The target was the bacterial small ribosomal subunit protein bS20.

Target sequence: MANHKSALKRAKQNTIKQMRNRSYKTRLRNMVKKVNQAVEAQSVDEAKTILVETQSIIDKCASKGVIHKNTASRKISRLAKKVEALAG

Starting nanobody, numbered sequentially along the chain: QVQLVESGGSLVQPGGSLRLSCAASGRTDVLEAMGWFRQAPGKEREFVAAIILSSGSTNYADSAKGRFTLSRDNTKNTVYLQMNSLKPDDTAVYYCAAAYDDDDIDNADEYDYWGQGTQVTVSS

Structure prediction before any mutation:
């Protein structure tokens, strides 16, 4: 009886982790989209504000293993360059 | 705003060749990837090929490898899909797509802009 309950607990925990990683990936995608949309609209202050939040989410995704650190660094660098070019 | 306009779709015989074009206009500086997807009647949209705009690196679906070549014109923000050795199974509406990010470029959900599509028909 205890072995059955322990197996169910482990299966539930794995499912929760998978759903959490999907949630982080979806939020990351949405935030990247929001930064790019603000750049397209030439909304400098909005782009800078969203960029800060987006960088935090990217770093969190990398620390949780949702994305590789190299991917995170590339995403941050590209978004920052776009926002900087807008301000120039 | 980014707009994508496909052209070049036509009726061709099996074994023939066709070149599709996709011109991107507007704020194209936000784009990191462009690609081609296709949808045959009664089927889901499927990945064909994509290019990472910063590096020129390309990725092809297995069905396209060796027969299709994706290229671009840097001065016109245009990508081309050269399709050789066409088969009836290649019959579909071909859609150009563009993305803010170069991650998972074979996944349609990662693309932010879509063209209206151009019909390719391979028939005797």
């Amino acid at each position: 009886m205890a072995n059955h309950k322990s197996a169910l607990k482990r299966a539930k925990q794995n499912t929760i982790k998978q759903m959490r990683n999907r949630s982080y990936k979806t939020r990351l995608r949405n935030m990247v989209k929001k930064v790019n949309q603000a750049v397209e609209a030439q909304s400098v202050d909005e782009a800078k504000t969203i960029l800060v939040e987006t960088q935090s989410i990217i770093d969190k995704c990398a620390s949780k293993g949702v994305i590789h650190k190299n991917t995170a660094s590339r995403k941050i660098s590209r978004l920052a360059k776009k926002v900087e070019a807008l301000a120039g | 705003q980014v707009q994508l306009v496909e052209s070049g779709g036509s009726l061709v015989q099996p074994g023939g060749s066709l070149r599709l074009s996709c011109a991107a206009s507007g704020r194209t500086d936000v784009l990191e990837a462009m690609g081609w997807f296709r949808q045959a009647p009664g089927k889901e949209r499927e990945f064909v090929a994509a290019i990472i705009l910063s590096s020129g690196s390309t990725n092809y679906a297995d069905s396209a490898k060796g027969r299709f070549t994706l290229s671009r014109d840097n001065t016109k923000n245009t990508v081309y899909l050269q399709m050789n050795s066409l088969k009836p199974d290649d019959t579909a509406v071909y859609y150009c797509a563009a993305a803010y990010d170069d991650d998972d470029i074979d996944n349609a959900d990662e693309y932010d802009y879509w063209g209206q599509g151009t019909q390719v028909t391979v028939s005797s």

Every structure described here was modeled, and every binding outcome was predicted from those models rather than measured.

The first candidate combined Y100→W and Y113→H in the nanobody's CDR3. Y100 had rested against the target's K33, N36 and E40, and both tyrosines had hydrogen-bonded to E40. The pair was predicted to be severely damaging, and no reliable binding pose emerged. Losing both hydroxyls that addressed one carboxylate was a plausible cause.

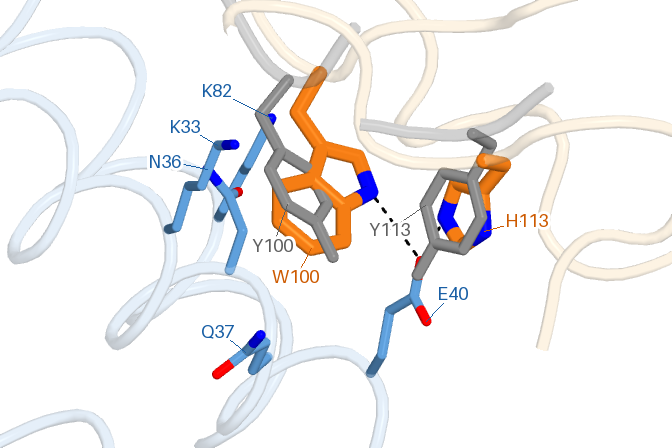
Y100→W and Y113→H near the target's K33, N36, Q37, E40 and K82, with old side chains gray, new ones orange and target residues blue. Each close-up shows one of several predicted models, with close polar atoms joined by dashes; the text follows the consensus of the predictions, so the two can differ.

Y100→W was next paired with D112→F, at a CDR3 aspartate that only grazed the target's K33. This candidate was inferior by the score to the starting design, which remained the current lead. Its pose was also uncertain, and the cost could not be divided between the mutations.

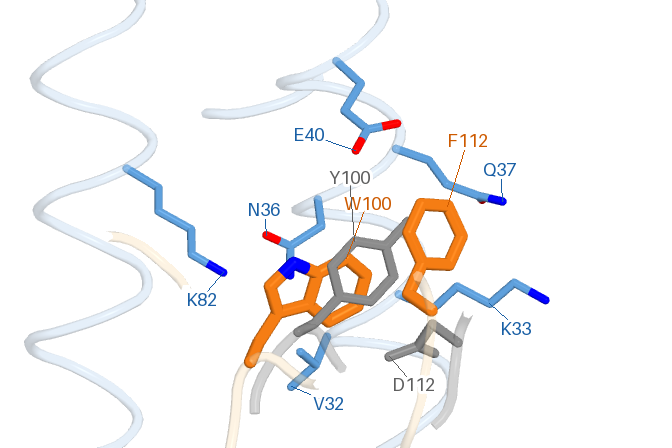
Y100→W and D112→F beside the target's V32, K33, N36, Q37, E40 and K82.

Y100→I, made alone, replaced the ring lying along the target's K33, N36 and E40 with a branched aliphatic group. It was predicted to destabilize the complex greatly and gave no dependable pose. Isoleucine has neither a flat face nor a hydroxyl, so hydrophobicity alone was apparently insufficient here.

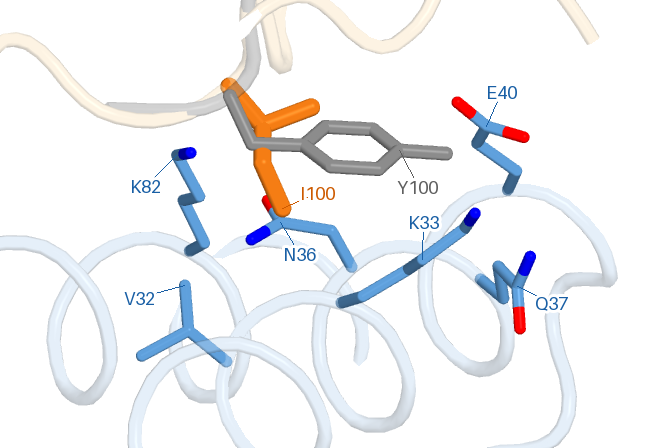
Y100→I, laid onto the earlier design's pose, with the target's V32, K33, N36, Q37, E40 and K82.

D103→R and D109→N removed two acids from CDR3. D103 had formed a salt bridge with the target's K75, while D109 had barely reached its R29. The combination was predicted to be damaging, and the binder could not be placed with confidence. An arginine facing a lysine may have turned attraction into repulsion.

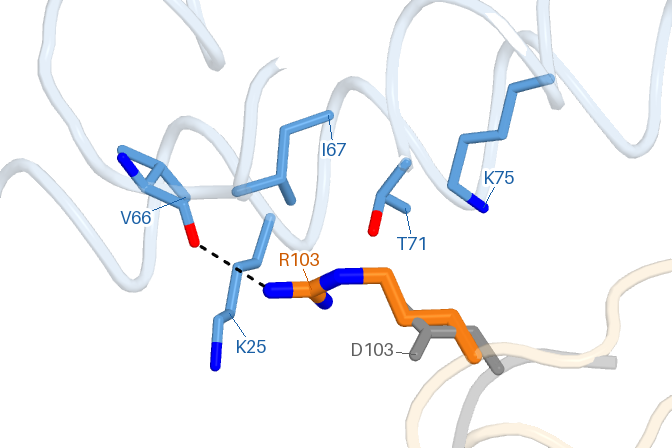
D103→R among the target's K25, V66, I67, T71 and K75.

Another CDR3 candidate joined D104→E, at a salt bridge with the target's K25, to D109→I, at the marginal contact with R29. It was superior by the score and became the current lead. E104 kept the bridge, and I109 now packed against the target's R29. Arginine has an aliphatic stem on which a nonpolar neighbor can rest, which may explain the gain, although the longer acid could also have contributed.

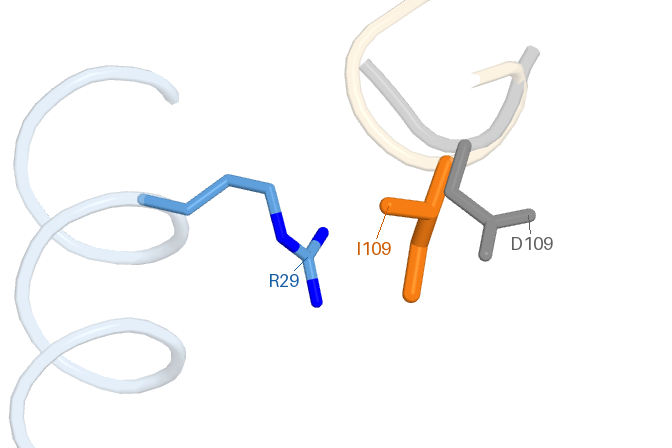
D109→I beside the target's R29.

On this background, E110→R reversed the charge of a CDR3 residue bridged to the target's R29, and D112→L replaced the acid near its K33. The candidate was far inferior by the score, with no trustworthy pose. Removing two negative charges and adding a positive one probably suited this basic surface poorly.

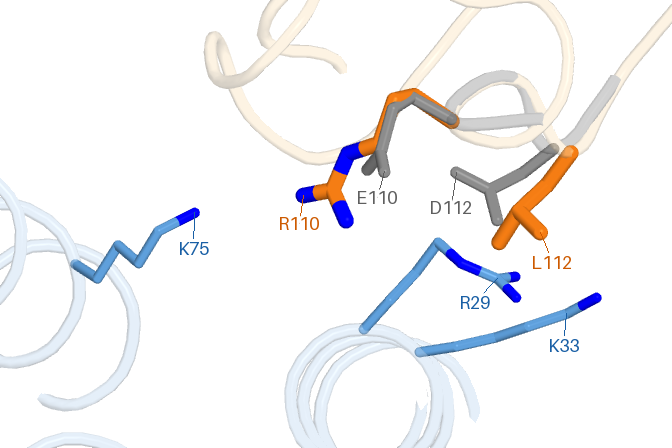
E110→R and D112→L, laid onto the earlier design's pose, with the target's R29, K33 and K75.

In CDR1, D29→Y was combined with V30→T. D29 had no steady partner, whereas V30 packed on the target's E40 and hydrogen-bonded to K82 through its backbone. The pair was predicted to stabilize the complex, and both mutations were carried forward. T30 kept the valine's contacts and added a hydrogen bond to E40, while Y29 only brushed V39 and E40. The binder's R27 gained packing on the target's Q42 but lost a hydrogen bond to the backbone of V39. Threonine's hydroxyl, added within a valine-like shape, was the likeliest benefit, though it was not tested alone.

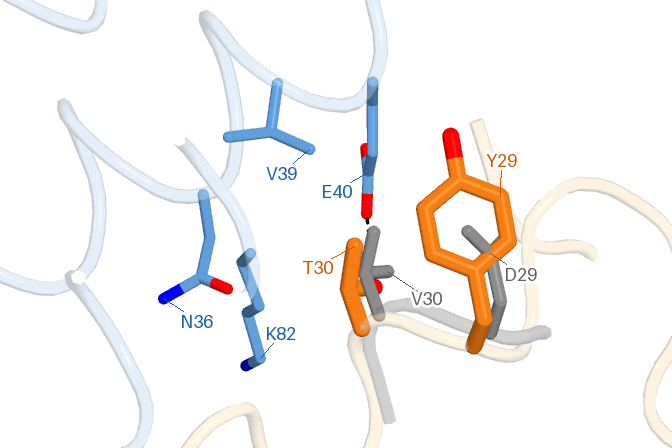
V30→T and D29→Y near the target's N36, V39, E40 and K82.

S54→I altered a CDR2 serine that, in the current lead, made only glancing contact with the target's R78. The mutation was predicted to be advantageous and was retained. I54 hardly touched R78 either, but the binder's E32 regained a salt bridge to that arginine. The benefit may therefore have been indirect, since the isoleucine's own contacts did not explain it.

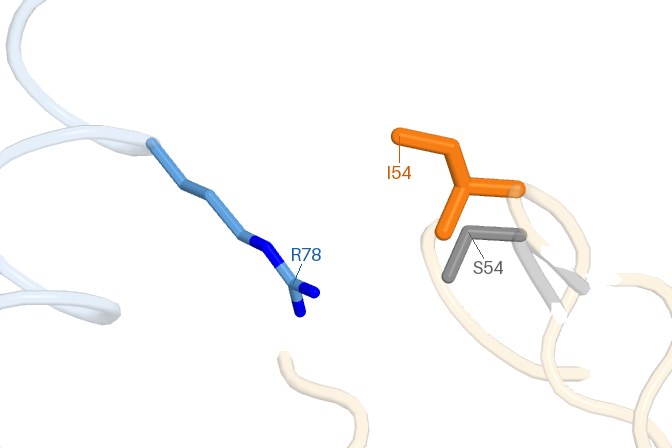
S54→I beside the target's R78.

Y100→D and E110→W were then made together. Y100 by now lay against the target's K33, N36, Q37 and E40, with a hydrogen bond to E40 and another from its backbone to K82, and E110 was paired with R29. The predicted damage was severe, and no credible pose was found. The mutations gave up a broad aromatic surface and a charge partner, and aspartate may also have been repelled by the target's E40.

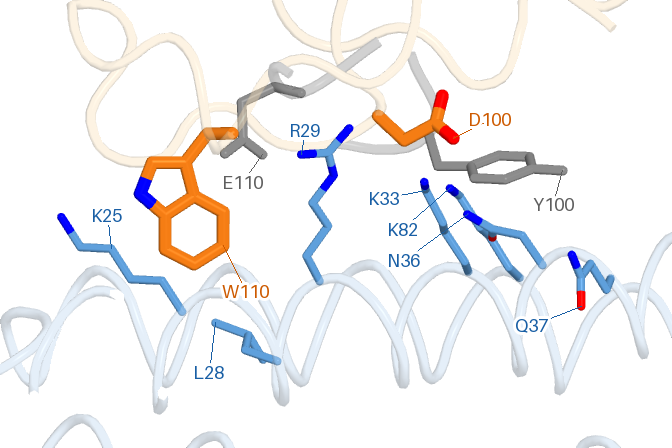
Y100→D and E110→W with the target's K25, L28, R29, K33, N36, Q37 and K82.

E32→V changed a CDR1 glutamate that bridged to both R78 and K82 of the target and packed on the latter. It was predicted to destabilize the complex. V32 packed on R78, and the binder's D101 picked up a salt bridge to that residue amid other small shifts in packing. These adjustments apparently did not make up for a carboxylate serving two basic groups.

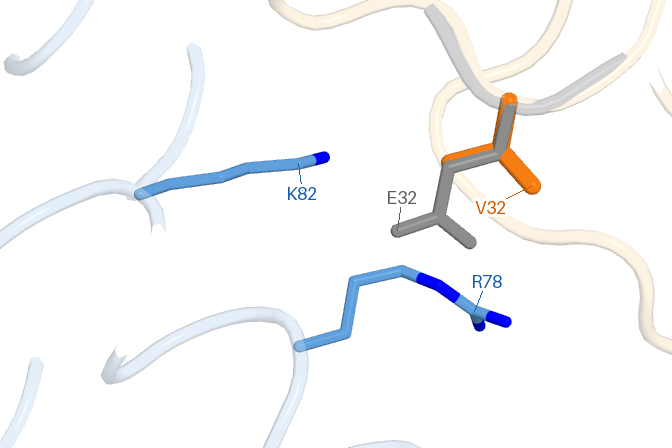
E32→V with the target's R78 and K82.

Two conservative mutations followed: I109→L, at the packing contact with the target's R29, and Y113→F, at a hydrogen bond to its E40. The result was inferior by the score. Both new side chains barely reached their partners, and the binder's T30 lost its packing on the target's V39, although E110 gained some on R29. Either the altered branching or the missing hydroxyl could have been responsible.

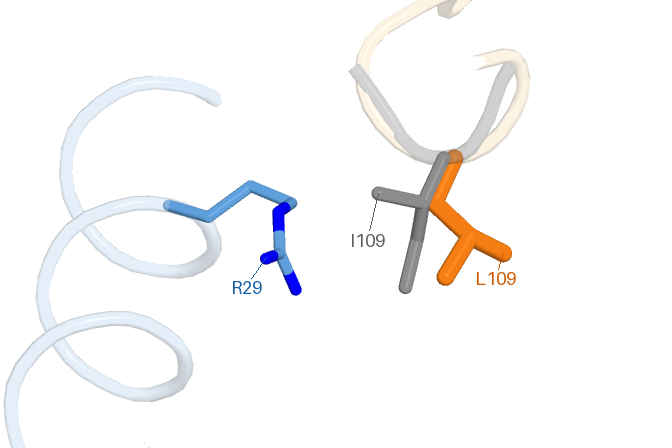
I109→L beside the target's R29.

Y100→W was then made by itself in the current lead, enlarging the ring that covered the target's K33, N36, Q37 and E40. It was predicted to be strongly destabilizing. W100 kept that packing and the backbone bond to K82 but lost the hydrogen bond to E40. Elsewhere in the binder, T30 and I109 lost their packing, despite new contacts from Q1, R27 and E110. This suggested that the site needed tyrosine's hydroxyl, its particular size, or both.

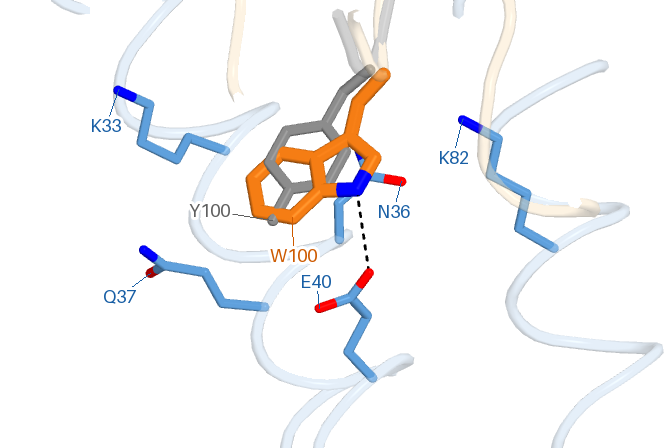
Y100→W against the target's K33, N36, Q37, E40 and K82.

E110→D shortened the acid paired with the target's R29 by one methylene. It was predicted to be tolerated, with essentially no change, and the current lead was kept. D110 preserved the salt bridge, suggesting that charge mattered more than reach opposite a flexible arginine.

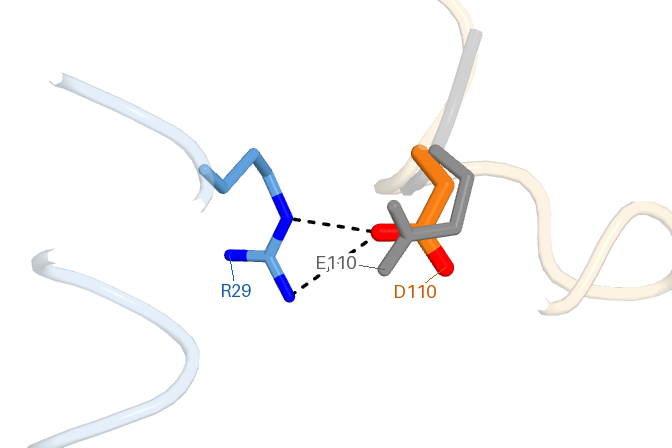
E110→D beside the target's R29.

T30→V and I109→D restored two starting residues. T30 had packed on the target's V39 and E40 and hydrogen-bonded to E40, and I109 had rested on R29. The reversion was inferior by the score. V30 lost the V39 contact and the bond to E40, D109 scarcely met R29, and the binder's Y100 no longer packed on E40. This supported the value of threonine and isoleucine as a pair without separating their contributions.

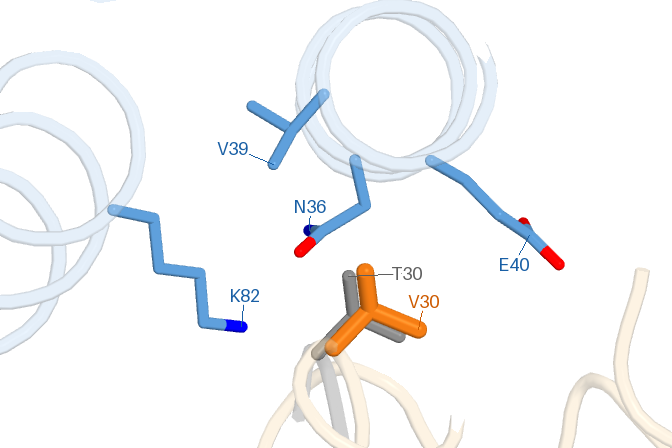
T30→V near the target's N36, V39, E40 and K82.

T30→L placed a larger, nonpolar side chain at the same contact with the target's V39 and E40. It was predicted to be highly damaging. L30 packed on E40 and K82 and kept the backbone bond to K82, but the hydrogen bond to E40 and the V39 contact disappeared, as did the packing of the binder's Y100 on E40. The position seemed to favor a compact side chain with a hydroxyl.

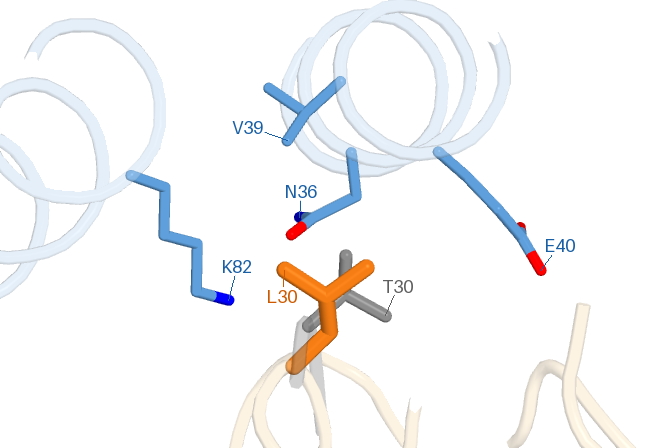
T30→L near the target's N36, V39, E40 and K82.

D102→I and Y113→E changed a CDR3 acid bridged to the target's R78 and the tyrosine bonded to its E40. By the score this candidate was much inferior, and its pose was unresolved. Isoleucine could not sustain the bridge, and glutamate probably brought like charges together at E40.

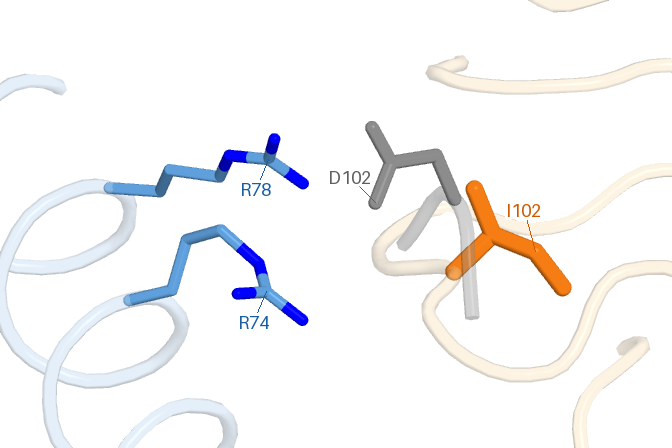
D102→I near the target's R74 and R78.

R27→Y was combined with T30→K in CDR1. R27 had packed on the target's E40 and Q42 and hydrogen-bonded to the backbone of E40, while T30 bonded to its side chain. The pair was predicted to destabilize the complex severely, leaving no reliable pose. Lysine may have been too long for position 30 or too near the target's K82, but the loss of R27 could have mattered as much.

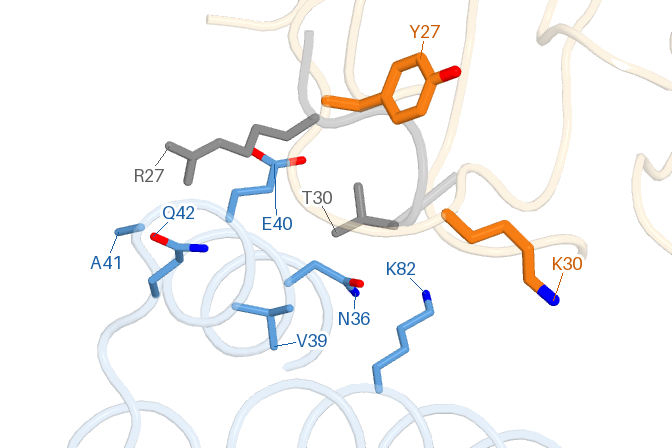
T30→K and R27→Y, laid onto the earlier design's pose, with the target's N36, V39, E40, A41, Q42 and K82.

The best design overall carried D29→Y, V30→T, S54→I, D104→E and D109→I. It was far superior to the starting nanobody by the score, and its interface was modeled with confidence.

Final sequence: QVQLVESGGSLVQPGGSLRLSCAASGRTYTLEAMGWFRQAPGKEREFVAAIILISGSTNYADSAKGRFTLSRDNTKNTVYLQMNSLKPDDTAVYYCAAAYDDDEIDNAIEYDYWGQGTQVTVSS

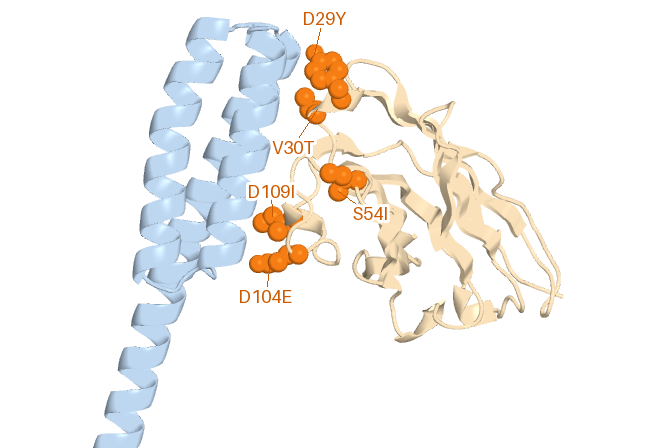
The final complex, with the target pale blue, the binder pale orange and the side chains that differ from the start as orange spheres.

The predictions favored a binder that met the basic helical surface of bS20 with carboxylates. The binder's E32 paired with the target's R78 and K82, D101 and D103 with K75, D102 with R78, and E104 with K25. Either acid served at position 110 opposite the target's R29, with I109 packing alongside. Isoleucine was also favored at position 54, for reasons that remained unclear.

The target's acidic E40 called for different chemistry. There the predictions favored hydroxyls from the binder's Y100, T30 and Y113, with R27 engaging the target's backbone and the Y100 ring lying along K33, N36 and Q37. They disfavored every replacement tried for Y100, extra bulk at position 30, and the removal or reversal of acids that held salt bridges, although much of the evidence on charge came from paired mutations.